# Minibinder variants against Croceibacter thymidylate synthase

The target was thymidylate synthase from Croceibacter, possibly a single domain of it.

Target sequence: MFKKIDYGFATLELTEHYSFVNLKENCNMTLEQSKDVLNHFGKRKYVIIVDRKEETTIDLKSYKLANPKQVIGIAIVSKAEKIFDQLIKEQRLFKNSFAFFKTVDEAKDWAESFVERYG

Starting minibinder: SREARLDYLRDLARQAEGLGEDDGDEREQIAESALRVVEAGSIPPEDREALKEEIQELMESFSEPARKAAFLILSAIDRAAAAQ

Predicted complex (target, then binder):
Amino acid sequence: MFKKIDYGFATLELTEHYSFVNLKENCNMTLEQSKDVLNHFGKRKYVIIVDRKEETTIDLKSYKLANPKQVIGIAIVSKAEKIFDQLIKEQRLFKNSFAFFKTVDEAKDWAESFVERYG
Amino acid sequence: SREARLDYLRDLARQAEGLGEDDGDEREQIAESALRVVEAGSIPPEDREALKEEIQELMESFSEPARKAAFLILSAIDRAAAAQ
Repeated sequence: MFKKIDYGFATLELTEHYSFVNLKENCNMTLEQSKDVLNHFGKRKYVIIVDRKEETTIDLKSYKLANPKQVIGIAIVSKAEKIFDQLIKEQRLFKNSFAFFKTVDEAKDWAESFVERYG
Repeated sequence: SREARLDYLRDLARQAEGLGEDDGDEREQIAESALRVVEAGSIPPEDREALKEEIQELMESFSEPARKAAFLILSAIDRAAAAQ
């Protein structure tokens, strides 16, 4: 299945195995915006991929909304090393696998393999 | 061997501790070495989780550049779980 939704602050691409959250530059994703990108998979297990451009933030409470029985992994994509200070904090808040990739293609390949094995 | 792969990842975390702001190339080499090790053979889930907790505790005292390298080691461990 393929579906694309444009929220303005981000686009969301939905597949059978993952959601791809493509944040706009300078996006400070709020908790309410996090609710918009979650819960598209019914009861199915899936991975969330987030493209973190420079100067993006995510409200840390958003990680409490990601149900670990359903969101079995998170992949972060960024070319910017400035994001690492945030990712270190975010990784501690998420119970399941939390992995970093330099490219979206690597993250998509990982997400598909991860859901096929653990989904 | 499995024990050797775990010891190698611990040694990479110790190497990471010594990195400074100008050691970006060394950080990338550490990350690549971690990926090669975890891809070369399986590590049981229990051993992976114990090692991740160990590295997370060690990195609390690391400088900022060292924490970035340690994070990349943790990421490599999680990335390999899909292939194992």

All structures and outcomes here came from computed predictions, not from measurements of binding.

## Phe71Gln

Phe71, on binder helix 4, lay against the target's Phe84, Leu87, Ile88, Gln91, Phe98 and Phe100. Replacing it with glutamine greatly reduced predicted binding. The variant had no reliable pose, probably because a polar amide could not replace a ring in this largely hydrophobic pocket.

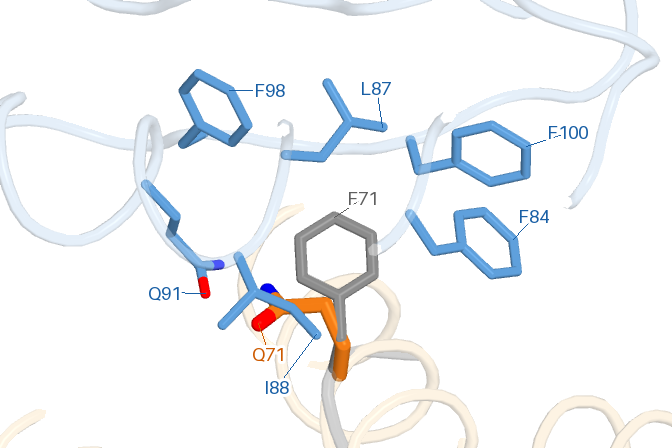
Phe71Gln laid onto the earlier pose near target Phe84, Ile88 and Phe100, with the old side chain gray, the new one orange and target residues blue. The close-ups each come from a single predicted structure, whose polar contacts are dashed; only those that persist from model to model count as bonds in the text.

## Phe71Tyr and Leu72Lys

This variant changed Phe71 and its neighbor Leu72, which touched the target's Phe84 and Phe100. It scored far below the starting design. No pose was predicted with confidence. Both mutations brought polar groups to an oily surface, and their effects could not be separated here.

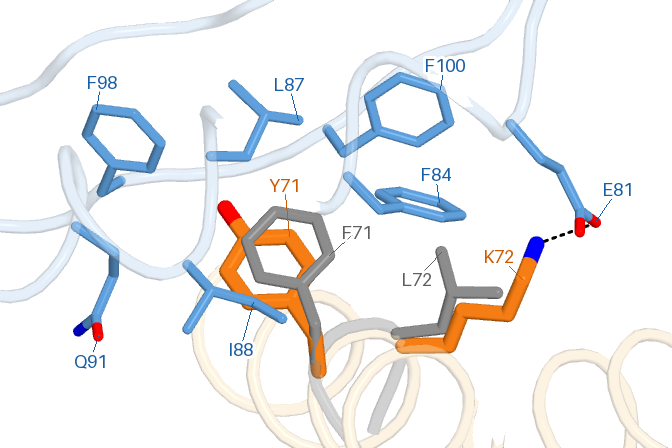
Phe71Tyr and Leu72Lys near target Glu81, Phe84 and Phe100.

## Asp78Ile

Binder Asp78 sat against a target strand, touching Ser97 and hydrogen-bonding to the Phe98 backbone. With isoleucine, the modelled interaction got weaker. Ile78 reached target Ser97, Ala99 and Trp110, but the bond to Phe98 disappeared, as did binder Arg79's bond to the target Phe100 backbone. Hydrophobic contact apparently could not replace polar pairing with the strand.

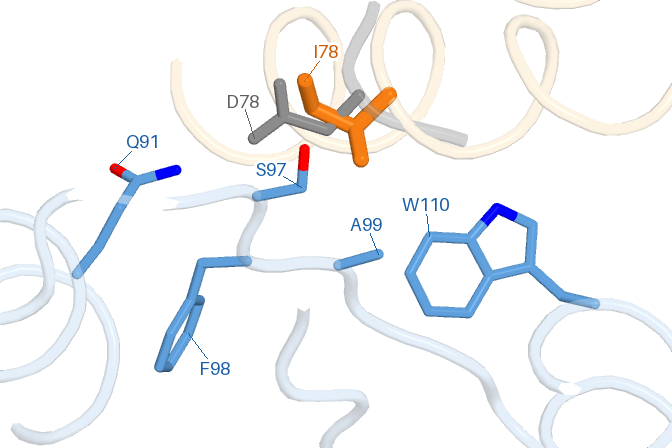
Asp78Ile near target Ser97, Phe98, Ala99 and Trp110.

## Phe71Met

Methionine replaced the binder ring that occupied the pocket between target Phe84 and Phe100. The variant was inferior to the starting design by the score. Met71 kept target Phe84, Leu87, Ile88 and Phe100 but missed Gln91 and Phe98, suggesting that a flexible chain filled the pocket less completely.

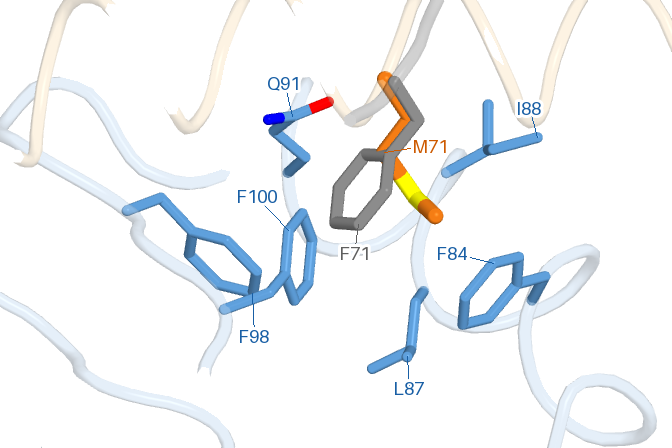
Phe71Met among target Phe84, Leu87, Ile88, Gln91, Phe98 and Phe100.

## Ala83Ser

Ala83, at the end of binder helix 4, had no steady target contact. Serine there greatly improved predicted binding, and this variant became the running best. Ser83 made no steady contact either, but binder Arg79 gained a salt bridge to target Glu106, and the binder's Asp78 backbone bonded to target Trp110. Binder Met59 lost target Ile88. The helix may have settled differently, though the contacts left the size of the gain unexplained.

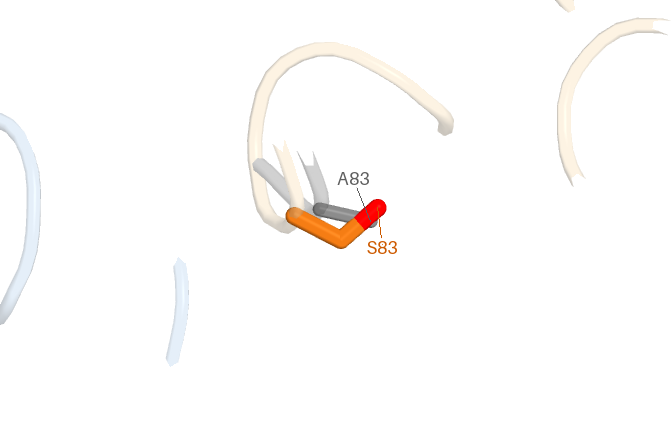
Ala83Ser, with no target residue close enough to draw.

## Glu49Phe

Glu49, on binder helix 3, had no lasting contact with the target. Phenylalanine left predicted binding essentially unchanged, and the running best stayed. Phe49 also remained off the interface, which probably explained the indifference.

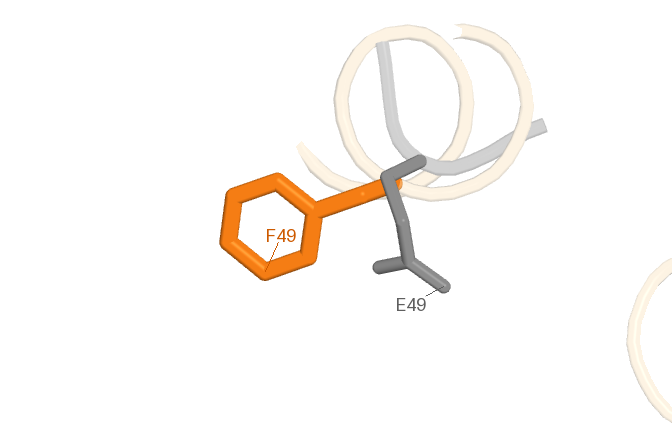
Glu49Phe, with no target residue within drawing range.

## Phe71Trp

Tryptophan replaced binder Phe71 in the pocket lined by target Phe84, Leu87, Ile88 and Phe100. The mutation was predicted to destabilize the complex severely. No dependable pose emerged, perhaps because the double ring was too large for the site.

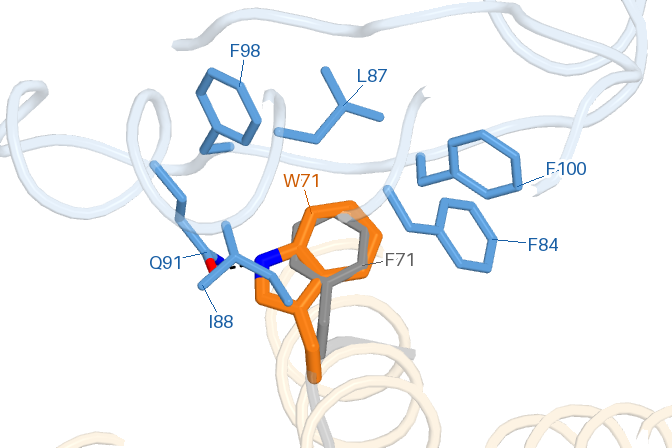
Phe71Trp near target Phe84, Leu87, Ile88 and Phe100.

## Glu64Asp and Lys68Gly

On binder helix 4, Glu64 touched the like-charged target Asp85, and Lys68 rested on target Phe84. The double mutant scored below the running best. Asp64 kept the charge mismatch without the packing, Gly68 only grazed target Phe84 and Ile88, and binder Arg79 lost its bonds to target Phe100 and Glu106. Either shortened side chain could have contributed, and glycine may also have loosened the helix.

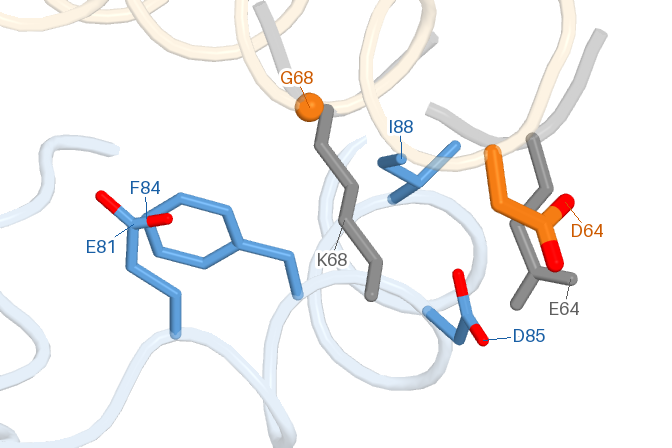
Lys68Gly and Glu64Asp near target Glu81, Phe84, Asp85 and Ile88.

## Phe71Met and Arg79Leu

This variant changed the binder's pocket residue Phe71 along with Arg79, which touched target Phe101 and bonded to Glu106, Trp110 and the Phe100 backbone. The modelled interaction got much weaker, and the binder could not be placed reliably. Methionine alone had cost less in the starting design, so losing arginine's charge and hydrogen bonds probably added to the damage.

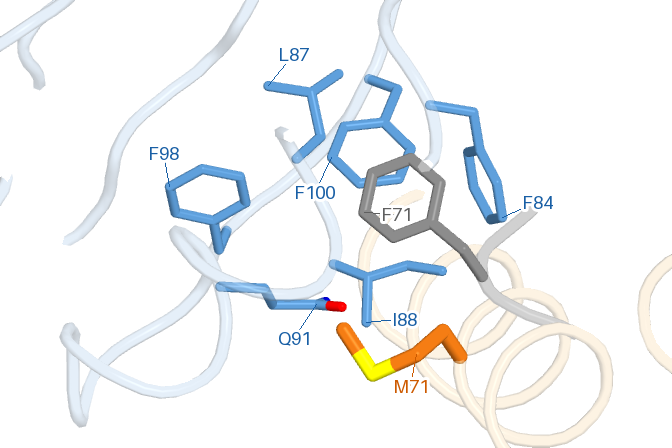
Phe71Met, from the double mutant, near target Phe84, Ile88 and Phe100.

## Phe71Tyr

Tyrosine, this time alone, added a hydroxyl to the binder ring that touched target Phe98 and the rest of the pocket. Predicted binding was sharply reduced. Tyr71 kept most of the pocket contacts but lost Phe98, while binder Asp78 and Arg79 lost hydrogen bonds to target Trp110 and Phe100, respectively. The hydroxyl may have fitted poorly and displaced the helix.

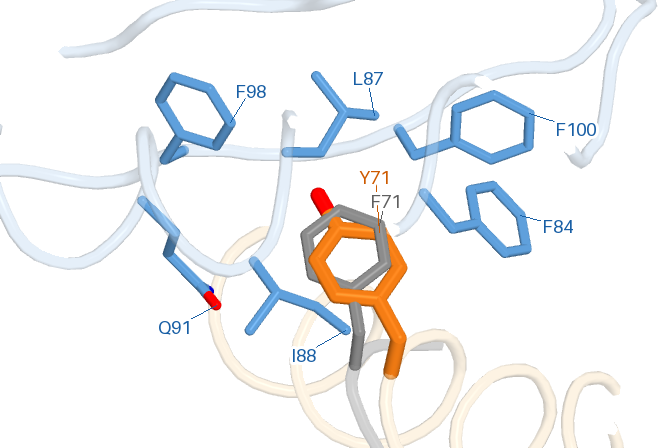
Phe71Tyr among target Phe84, Leu87, Ile88, Gln91, Phe98 and Phe100.

## Ala82Trp and Gln84Trp

Binder Ala82 nestled against target Trp110, Ser113 and Phe114, and the backbone of the binder's terminal Gln84 bonded to target Arg117. With tryptophan at both positions, the variant was inferior by the score. Those contacts vanished, and the pair made only a backbone bond from Trp82 to target Tyr118. Binder Arg79 also lost target Glu106. The combined bulk likely pushed the helix end away.

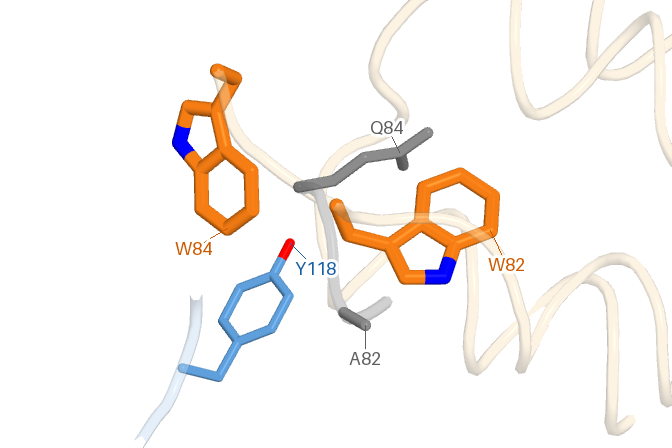
Ala82Trp and Gln84Trp near target Tyr118, with the old binder laid onto the new pose.

## Asp78Thr

Threonine replaced binder Asp78, which touched target Ser97 and bonded to Trp110 and the Phe98 backbone. The mutation was predicted to destabilize the complex. Thr78 touched target Ser97 and Ala99 but made neither hydrogen bond. Like isoleucine, it lacked the carboxylate that seemed to suit the strand, and both variants lost binder Leu74's contact with target Gln91.

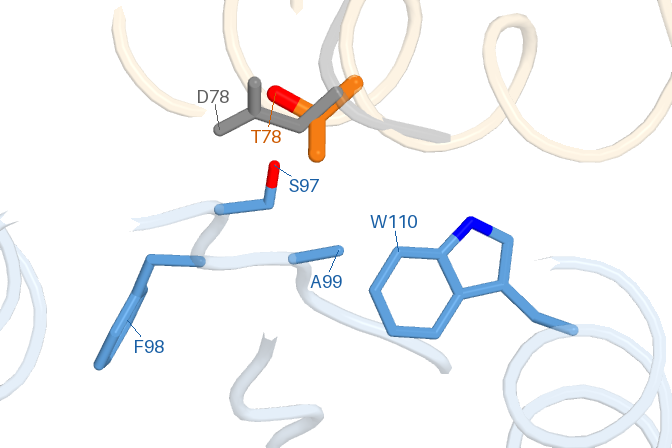
Asp78Thr near target Ser97, Phe98, Ala99 and Trp110.

## Ala82Val

Valine enlarged binder Ala82, whose methyl group faced target Trp110, Ser113 and Phe114. This variant scored below the running best. Val82 held no steady contact, and the salt bridge from binder Arg79 to target Glu106 was lost. The site apparently had little room beyond a methyl group.

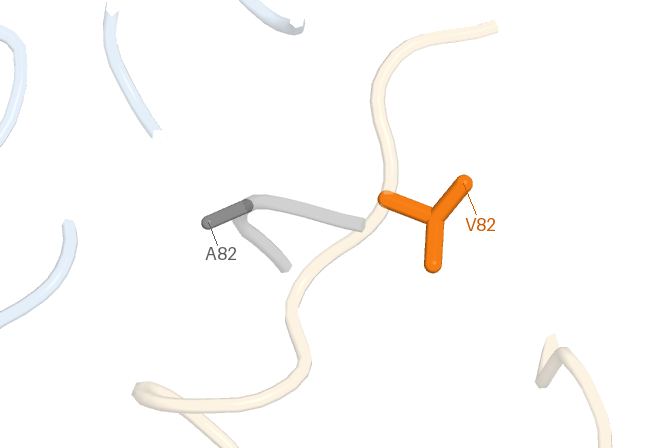
Ala82Val, with the old binder laid onto the new pose and no target residue close enough to draw.

## Leu74Ile

Leu74, on binder helix 4, leaned on target Gln91. Isoleucine made the modelled interaction stronger, and the mutation joined Ala83Ser in the running best. Ile74 still touched Gln91. Binder Lys68 gained a salt bridge to target Glu81, the binder's Phe71 backbone bonded to Gln91, and binder Glu28 no longer sat close to the like-charged Glu81. The different branching may have adjusted how the helix lay.

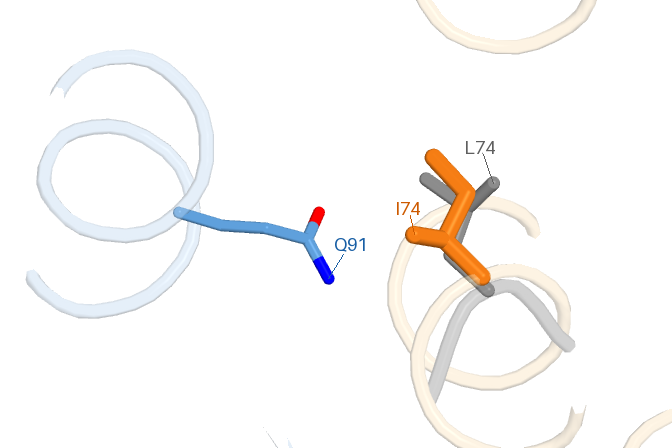
Leu74Ile beside target Gln91.

## Phe71Lys and Asp78Met

This variant replaced binder Phe71 in the hydrophobic pocket and binder Asp78, which bonded to target Ser97, Phe98 and Trp110. It was far inferior to the running best by the score and yielded no trustworthy pose. Burying a charge and removing the strand's polar partner were both plausible causes.

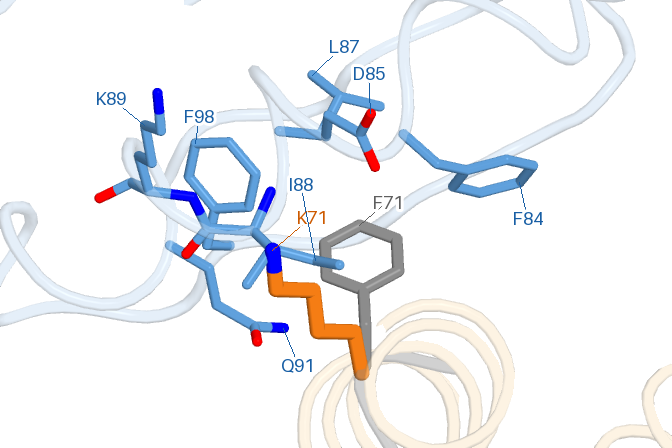
Phe71Lys, with the double mutant laid onto the earlier pose, near target Phe84, Leu87, Ile88 and Phe98.

## Lys52Pro and Glu64Gln

Lys52, on binder helix 3, just brushed target Ser97, while binder Glu64 lay against target Asp85. Together, the mutations reduced predicted binding. Gln64 traded charge repulsion for a hydrogen bond to Asp85, but Pro52 had no steady contact, and the binder's Phe71 backbone lost its bond to target Gln91. Proline may have disrupted helix 3 and masked a benefit from glutamine, but neither was tried alone.

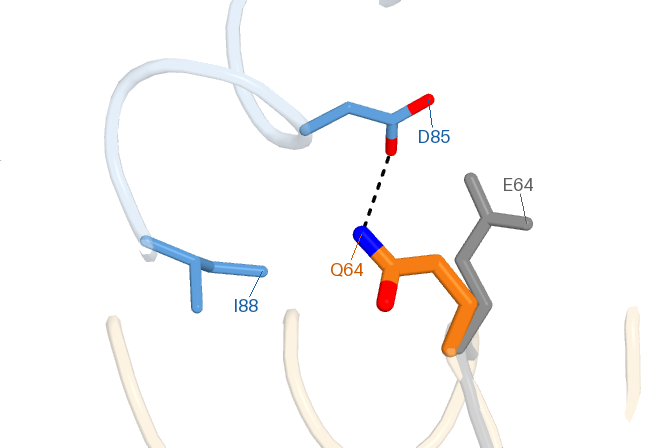
Glu64Gln, from the double mutant, near target Asp85 and Ile88.

## Val38Ala and Glu49Phe

Neither Val38, on binder helix 2, nor Glu49, on helix 3, steadily touched the target. The pair was predicted to stabilize the complex, and both mutations entered the running best. Both new residues stayed off the interface, while binder Arg48 lost a bond to target Tyr118 and binder Glu64 stopped packing against target Asp85. These contacts did not explain the gain. Glu49Phe had been neutral in an earlier design, but Val38Ala was never tested alone.

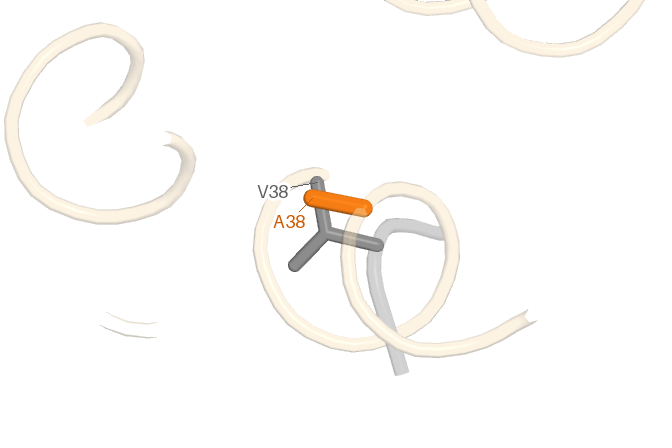
Val38Ala, from the double mutant, with no target residue close enough to draw.

## Final design and target preferences

The best design overall carried Val38Ala, Glu49Phe, Leu74Ile and Ala83Ser. It scored far above the starting design, with a confidently predicted interface.

Final sequence: SREARLDYLRDLARQAEGLGEDDGDEREQIAESALRVAEAGSIPPEDRFALKEEIQELMESFSEPARKAAFLIISAIDRAAASQ

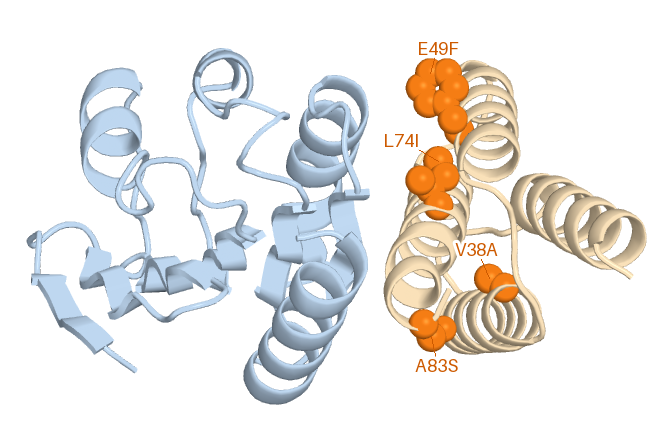
The final complex, with the target pale blue, the binder pale orange and side chains that differ from the start as orange spheres.

The predictions favored an interface carried by binder helix 4, with Phe71 in the pocket formed by target Phe84, Leu87, Ile88, Gln91, Phe98 and Phe100. Polar, flexible and larger aromatic replacements all scored lower. Beside it, binder Leu72 covered target Phe84 and Phe100, and isoleucine was preferred to leucine at binder position 74.

Along the target strand, the models favored polar partners: binder Asp78 for Ser97 and the Phe98 backbone, and binder Arg79 for the Phe100 backbone and nearby Glu106. Arg79 was only ever changed in a pair, and the binder's Ser75, which also bonded to that backbone, was never varied. Binder position 82 did best as a small alanine against target Trp110, Ser113 and Phe114, followed by serine at 83. At the rim, the binder's Arg27 and Lys68 paired with target Glu81, its Glu28 with target Lys102, and its Glu60 with target Arg92.

The predictions argued against replacing Phe71, removing the carboxylate at 78 or adding bulk at 82. Less certainly, since each came with another mutation, they also disfavored glycine at binder position 68 and proline at 52.